The target is a ketosteroid isomerase-like protein from Pseudonocardiales.

Target sequence: MRLLDGVAAKRWDELPLLYAEDAHVTHPPHGPELNGREELRRHFAAAAEHGFDVRAEDVIVHETADPEVVIGEFRYRGTSGDQEIDAPRIFVMRIRGGLIVESRDYRVG

Starting nanobody (VHH) binder, numbered sequentially along the chain: QVQLQESGGGLVQAGGSLRLSCTVSGRTDSILFMGWFRQAAGKGREFVAAMNWISGRTYHTDSVKGRFTISKDSAKNTMYLQMNSLKPEDTAVYYCAHLGNFGKDFDDKNASNWGQGTQVTVSS

In silico complex, binder last:
């Protein structure tokens, strides 16, 4: 869960390195796709500029029958700009070689 | 932070076309998603279109698909909205925006920066 710790610590410059160079991230059902580390770098830079200041709470990590697939359930709590955030999230991730190669970042609500 | 300036609005008859421009300056190397929103009188801002600044992938709200095309000129740091087959319902102030918290939706709450707006009026 270095990703969630990095968001909480606002280590925005380090977070893209948790992903494979060709990682594919989606935000179902209607959110944007992110492909590759440069898009992820810009994604995290934009979050920093917007004032995304949250921590993950109520974290539950599920391992699956596929050893590469991990599911994280949690809530983001804090602020984003002037807005209060209390937002449940489910990330379904494929990890290969210690790096995230795919992630589906579900919004609940 | 990026700075945004819209231009190209005006009065046009139904069925006509306009092209809006958004000149982007400041810290542009952190841009991933840019978008267009519009606000009709007495209503909230609504999403019109967005693009991924790296891949060129575009997203459009259903009511403008096939009529509006979002694009950019990277050499000029300018985003465009080509609006064809305009309807009176497209009358609004159009804003360009840098989308900062986009992991959720293309929602006006996810914009970090806004331009000043440009009026588009479509007469019947």
């Amino acid at each position: 869960m270095r990703l969630l710790d990095g968001v909480a610590a606002k280590r925005w410059d380090e977070l893209p390195l948790l992903y494979a160079e060709d990682a594919h991230v989606t935000h179902p059902p209607h959110g944007p796709e992110l492909n590759g580390r440069e898009e992820l770098r810009r994604h995290f830079a934009a979050a920093a500029e917007h004032g995304f200041d949250v921590r993950a709470e109520d974290v539950i990590v599920h391992e699956t029958a596929d050893p590469e697939v991990v599911i994280g359930e949690f809530r983001y709590r804090g602020t984003s700009g002037d807005q209060e955030i209390d937002a449940p999230r489910i990330f379904v991730m494929r990890i290969r070689g210690g790096l995230i190669v795919e992630s589906r970042d579900y919004r609940v609500g | 932070q990026v700075q945004l300036q819209e231009s190209g609005g005006g009065l046009v008859q139904a069925g006509g076309s306009l092209r809006l421009s958004c000149t982007v300056s400041g810290r542009t190397d952190s841009i991933l998603f840019m978008g267009w929103f519009r606000q009709a009188a007495g209503k909230g801002r609504e999403f019109v279109a967005a693009m991924n600044w790296i891949s060129g992938r575009t997203y459009h709200t259903d009511s403008v698909k096939g009529r509006f095309t979002i694009s950019k000129d990277s050499a000029k740091n300018t985003m465009y909205l080509q609006m064809n087959s305009l309807k009176p319902e497209d009358t609004a102030v159009y804003y360009c925006a840098h989308l900062g918290n986009f992991g959720k939706d293309f929602d006006d709450k996810n914009a970090s920066n806004w331009g000043q707006g440009t009026q588009v009026t479509v007469s019947s």

All structures and outcomes described here come from computational prediction, not from measurement.

The first step applies Leu32→Lys/Lys104→Glu to the starting binder, the initial parent. Leu32 in CDR1 packs against target Leu34, Glu39, Arg42 and His43, while Lys104 in CDR3 touches target Arg107 and lies near the like-charged Arg89. Predicted binding declines. No reliable pose emerges, and any benefit from relieving the repulsion may be outweighed by placing a charge at position 32.

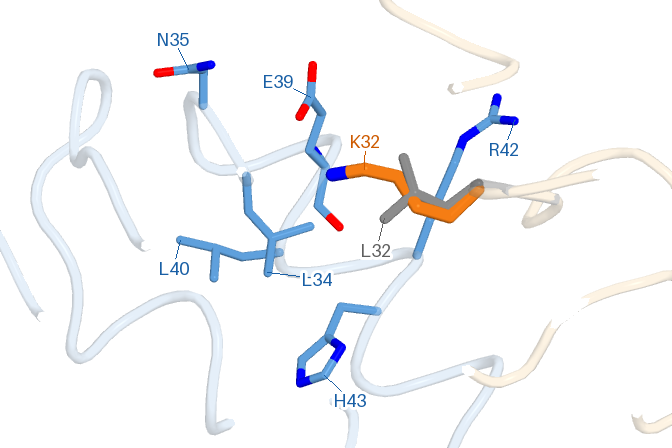
Leu32→Lys overlaid on the parent pose near target Leu34, Glu39, Arg42 and His43, with the old side chain gray, the new one orange and target residues blue. In every panel, a dashed line is a polar contact in that particular model; the text follows the consensus of the predictions, so the two can differ.

Leu32→Trp/Phe102→Gln/Lys109→His alters the same leucine and two CDR3 residues: Phe102 rests on target His43, and Lys109 meets target Gln83 through packing and a backbone hydrogen bond. Computed affinity turns out lower. The binding geometry is uncertain, though crowding by tryptophan or loss of the phenyl ring could contribute.

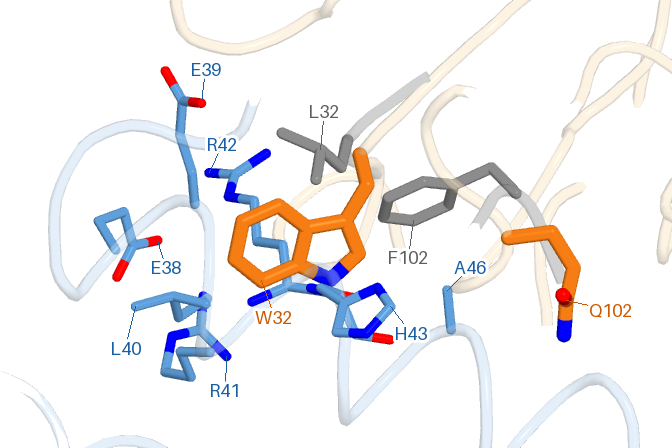
Leu32→Trp/Phe102→Gln overlaid on the parent pose near target Glu39, Arg42, His43 and Ala46.

The next change is Asp29→Leu/Ser30→Asp/Lys109→Arg. The Asp29 backbone hydrogen-bonds to target Arg41 and Arg42, Ser30 grazes Arg42, Ala45 and Glu49, and Lys109 contacts Gln83. The predicted outcome is an improvement, and this variant becomes the parent. Leu29 keeps the backbone bonds, Asp30 forms a salt bridge with target Arg41 and packs on Ala45, and Arg109 stays against Gln83 while its backbone bonds to His50. The acid appears better placed at position 30, although the three substitutions are not tested separately.

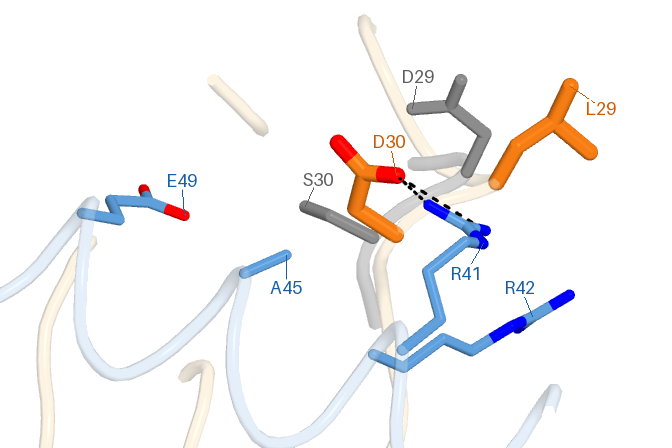
Asp29→Leu/Ser30→Asp beside target Arg41, Arg42, Ala45 and Glu49.

Asn101→Tyr/Ser112→Asn changes CDR3, where Asn101 hydrogen-bonds to target His27 and Arg107 and touches Pro32, and Ser112 only brushes Glu49 and His50. The modeled complex is stabilized, and both substitutions are carried forward. Tyr101 trades side-chain hydrogen bonds for packing against target His27, Pro32 and Arg107. Asn112 packs on target Glu49 and His50 and hydrogen-bonds to His50 and the Ala46 backbone. Both larger side chains plausibly fill the interface better.

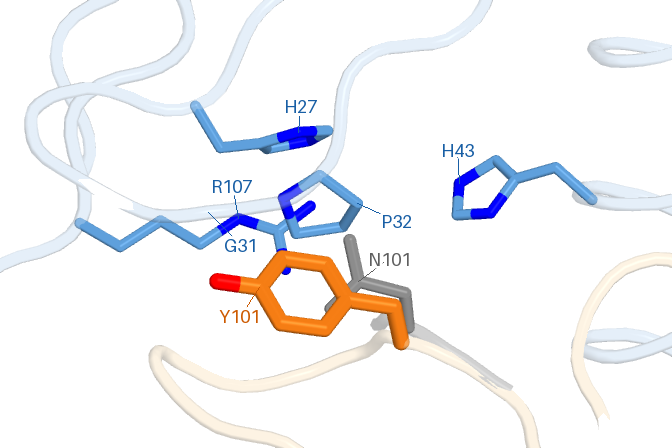
Asn101→Tyr beside target His27, Pro32 and Arg107.

In Phe33→Leu/Tyr101→Ala/Phe102→Tyr, three aromatic residues change. Phe33 covers target Pro32 and Leu34, Tyr101 lies on His27, Pro32 and Arg107, and Phe102 now touches Ala46, Ala47, His50 and Phe52. Binding is predicted to weaken. Leu33 retains only target Pro32, Ala101 has no persistent contact, and Tyr102 shifts to His43 and Phe52. Reduced packing is the likely cost.

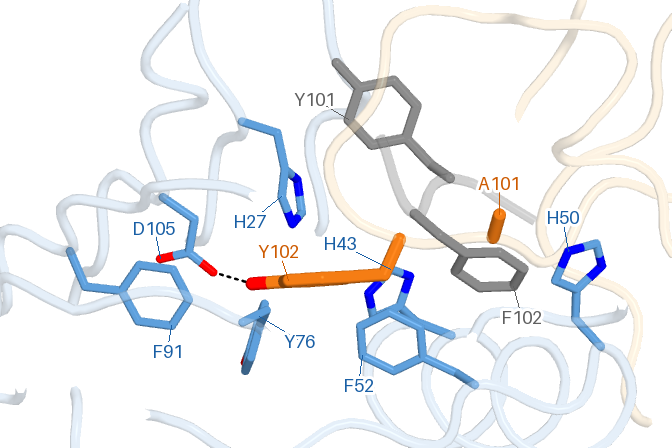
Phe102→Tyr/Tyr101→Ala near target His27, His43, His50 and Phe52.

Asp30→Ser/Tyr101→Pro replaces the salt-bridge partner of target Arg41 and the ring lying on target His27, Pro32 and Arg107. Expected affinity turns out much lower. The model gives no dependable pose; serine cannot supply the charge, and proline may distort CDR3.

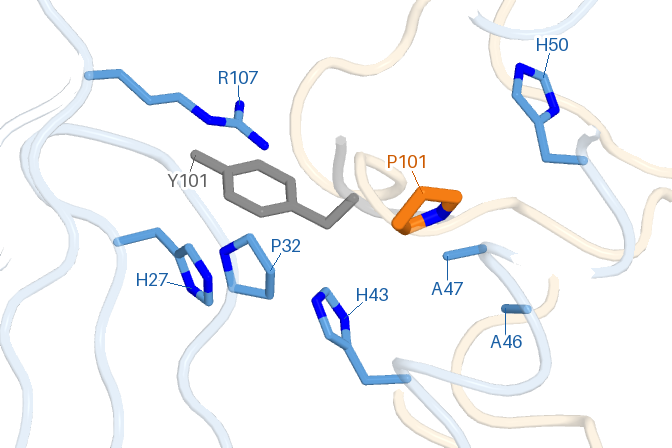
Tyr101→Pro near target His27, Pro32 and Arg107.

The following step makes Leu29→Tyr/Leu32→Lys/Gly100→Lys. The Leu29 backbone binds target Arg41 and Arg42, Leu32 sits between Leu34 and the Glu39–His43 stretch of helix, and Gly100 skims Ala46. The computed result is a steep decline. With no settled pose the cause is unclear, but added positive charge may suit this arginine-bearing helix poorly.

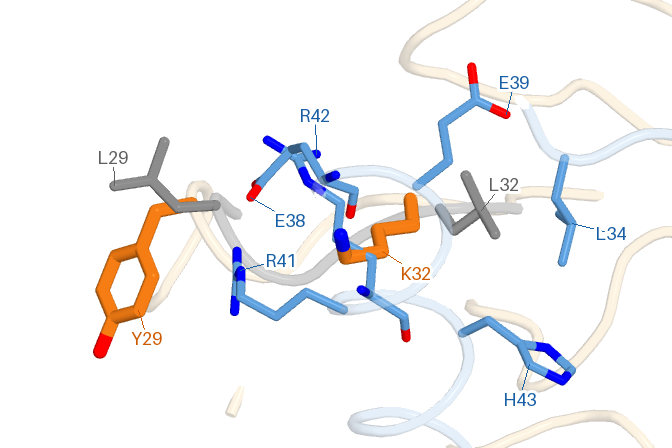
Leu32→Lys/Leu29→Tyr overlaid on the parent pose near target Leu34, Glu39, Arg41 and Arg42.

Leu32→Tyr/Tyr59→Thr pairs another replacement of that helix-facing leucine with one in CDR2, where Tyr59 packs on target Pro32. In the model, the complex is strongly destabilized. Its geometry cannot be assigned. Leu32 may fit a space unsuited to bulkier or charged groups, though it is never changed alone.

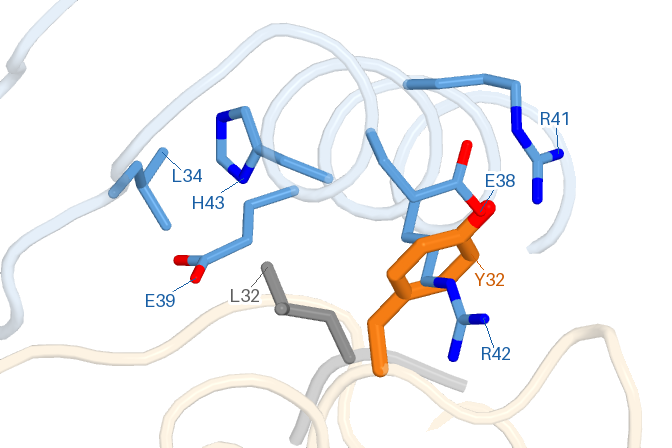
Leu32→Tyr overlaid on the parent pose near target Leu34, Glu39, Arg42 and His43.

Ile54→Thr/Phe106→Tyr/Asn110→Asp affects Ile54 in CDR2, which lies against target Glu38, Glu39 and Arg42; Phe106, against Pro32; and Asn110, marginally touching His50 and Gln83. When these substitutions enter the parent, predicted binding falls sharply. No trustworthy pose results. Making two nonpolar contact residues more polar is one possible reason.

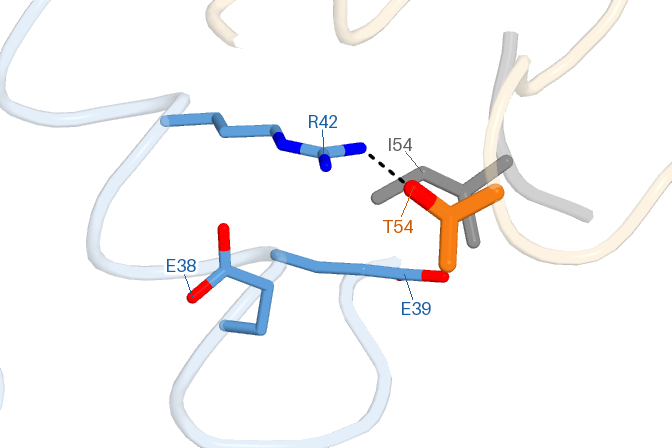
Ile54→Thr beside target Glu38, Glu39 and Arg42.

Ile31→Tyr/Asn52→Lys changes two hydrogen-bonding residues: Ile31 binds target Arg42 through its backbone, and Asn52 binds target Glu39. Modeled affinity turns out far lower. The binder has no clear placement. Lysine could in principle pair with the glutamate, but may be too long here, or tyrosine may disturb CDR1.

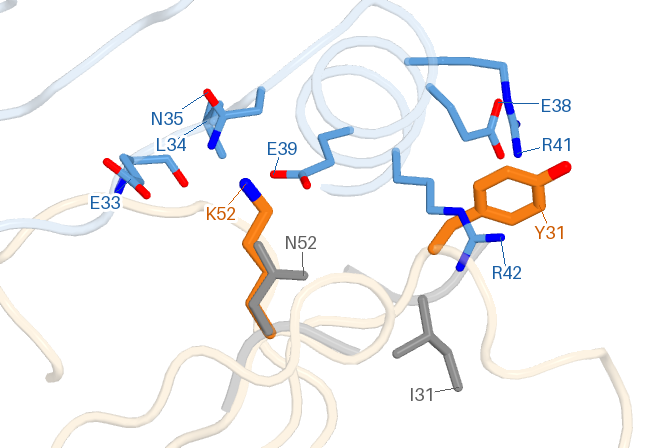
Asn52→Lys/Ile31→Tyr overlaid on the parent pose near target Glu38, Glu39 and Arg42.

Phe33→Tyr/Tyr101→Leu revisits the two rings that share target Pro32, with Phe33 also touching Leu34 and Tyr101 touching His27 and Arg107. The predicted outcome is a large decline. Tyr33 hydrogen-bonds to the target Glu33 backbone but leaves Leu34. Leu101 moves to target His50 and Phe52, while binder Phe102 loses Ala46, His50 and its backbone bond to Arg89. This rearrangement suggests that Tyr101 helps position the loop.

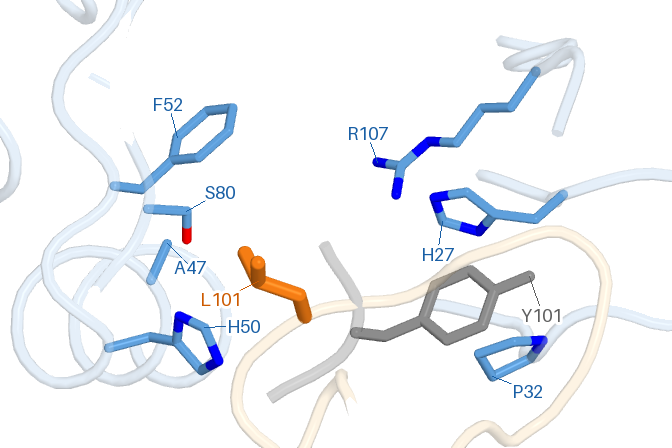
Tyr101→Leu among target His27, Pro32, His50 and Phe52.

Asp30→Trp/Lys104→His replaces the acid paired with target Arg41 and a lysine now resting on target Gly109. The computed complex is destabilized. Trp30 packs on target Arg41 and Ala45 without a salt bridge. His104 contacts target Arg89 and the Asp105–Arg107 segment, but binder Leu29 loses its bond to Arg41 and Tyr101 leaves Arg107. The new contacts apparently fail to offset these losses.

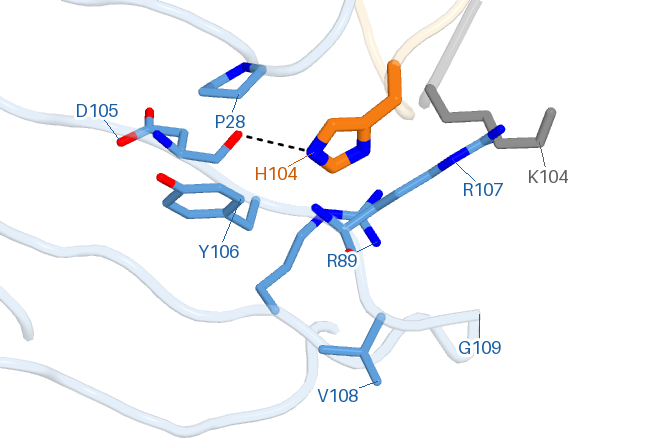
Lys104→His near target Arg89, Asp105, Tyr106 and Arg107.

Gly100→Gln/Gly103→Met adds side chains to CDR3, where Gly100 scarcely reaches target Ala46 and the Gly103 backbone bonds to target Arg107. Predicted binding improves greatly, and the variant becomes the parent. Gln100 packs against target Ala46, His50 and Phe52; Met103 packs against Phe52 and Ile85, with a backbone bond to Arg89. Binder Tyr101 gives up Arg107, while Phe102 leaves Ala46 and reaches Val7, Trp12 and Val54. Fuller nonpolar burial probably explains the joint gain, perhaps helped by a less flexible loop.

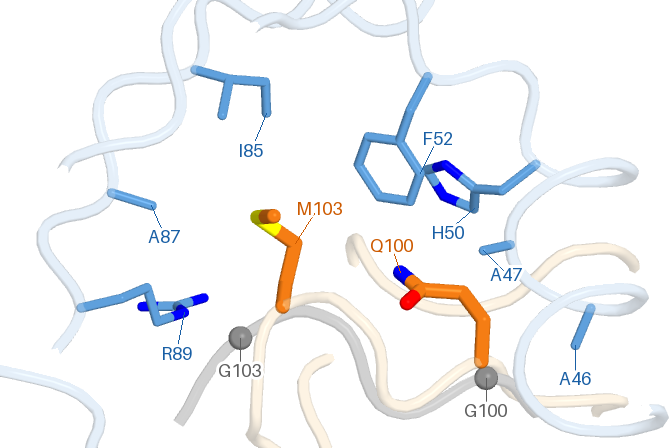
Gly103→Met/Gly100→Gln near target Ala46, His50, Phe52, Ile85 and Arg89.

Ile31→Thr/Asn52→Ser/Tyr101→Lys alters the residues hydrogen-bonded to target Arg42 and Glu39, along with the ring on target His27 and Pro32. Affinity is computed to be much lower. No convincing pose is found. Serine may be too short to reach the glutamate, and lysine lacks the flat packing face of tyrosine.

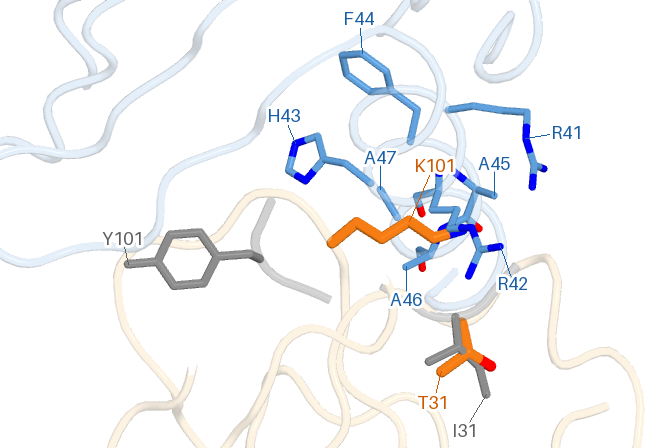
Tyr101→Lys/Ile31→Thr overlaid on the parent pose near target Arg42, His43 and Ala46.

Another step makes Ile54→Trp/Asn112→Gly. Ile54 lies on target Glu38, Glu39 and Arg42, and Asn112 bonds to the Ala46 backbone while touching Glu49 and His50. The expected result is a severe decline. The pose is unresolved; tryptophan may crowd the helix, and glycine has no side chain to maintain the hydrogen bond.

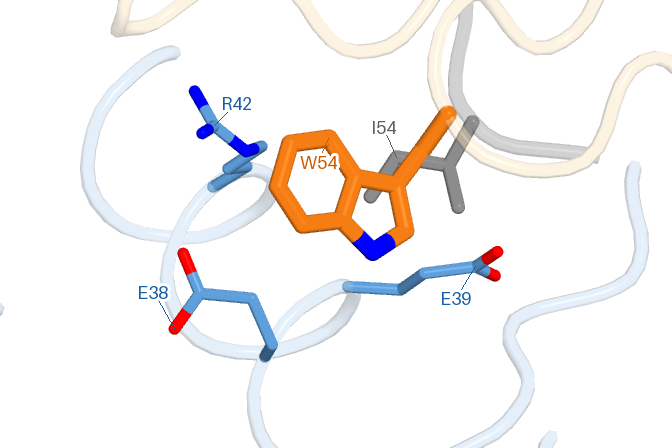
Ile54→Trp beside target Glu38, Glu39 and Arg42.

Leu99→Val/Asn113→His changes peripheral CDR3 residues that lightly touch target Ala46 and Glu49, respectively. The modeled complex becomes less stable. Val99 has no lasting contact, while His113 packs against and hydrogen-bonds to target Glu49. Binder Tyr101 regains Arg107, but Phe102 loses Val54 and Lys104 loses His27. A shift of the loop may be responsible, though these mixed changes do not settle the cause.

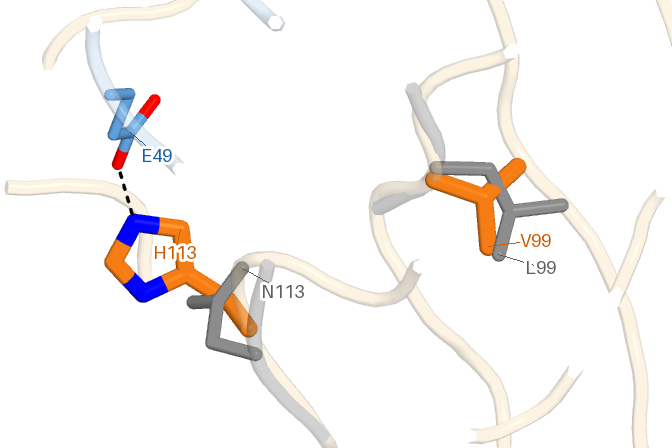
Asn113→His/Leu99→Val with target Glu49.

Leu99→Glu/Phe102→Gly replaces the leucine at the edge of target Ala46 and the ring enclosed by target Val7, Trp12, Ala47, Phe52, Val54 and Tyr76. Predicted binding drops steeply. No credible pose remains. Emptying the hydrophobic pocket is a likely cause, although the new charge at position 99 may also matter.

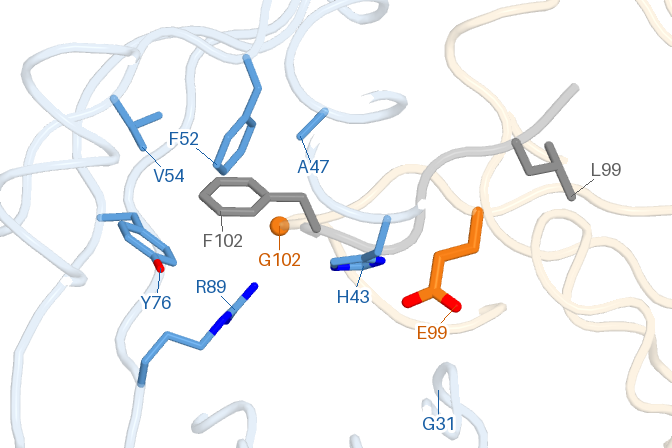
Phe102→Gly/Leu99→Glu near target Ala47, Phe52, Val54 and Tyr76.

The best design overall carries Asp29→Leu/Ser30→Asp/Gly100→Gln/Asn101→Tyr/Gly103→Met/Lys109→Arg/Ser112→Asn. It has a confidently modeled interface and is predicted to bind far better than the starting nanobody.

Best design: QVQLQESGGGLVQAGGSLRLSCTVSGRTLDILFMGWFRQAAGKGREFVAAMNWISGRTYHTDSVKGRFTISKDSAKNTMYLQMNSLKPEDTAVYYCAHLQYFMKDFDDRNANNWGQGTQVTVSS

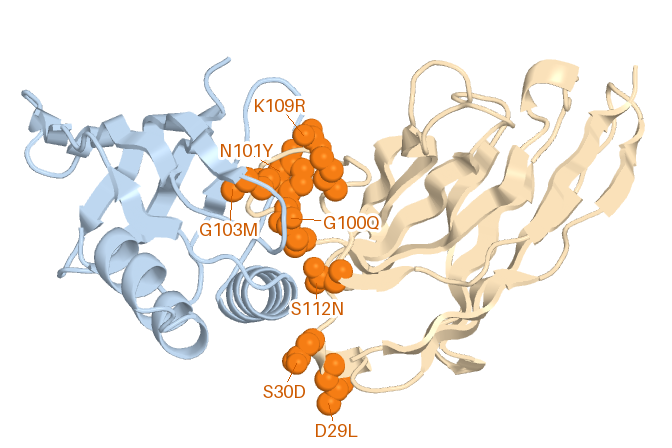
The complete complex, with the target pale blue, the binder pale orange and side chains that differ from the start as orange spheres.

The predictions favor a CDR3 that fills the target's hydrophobic pocket with Phe102, flanked by Gln100 and Met103 against target Phe52. They also favor aromatic packing around target Pro32, supplied by binder Phe33, Tyr59, Tyr101 and Phe106. Along the target helix, the preferred binder has an acid at position 30 for Arg41, backbone hydrogen bonds from positions 29 and 31, medium aliphatic side chains at 32 and 54, and asparagines at 52 for Glu39 and at 112 for the Ala46 backbone. Because substitutions are made in groups, these individual preferences remain inferences. The models disfavor variants with bulky or charged residues at binder position 32, replacements for Ile54 or Asn52, or loss of the Asp30 charge or the Tyr101 and Phe102 rings. Extra contacts at the periphery appear to offer little when they disturb this core.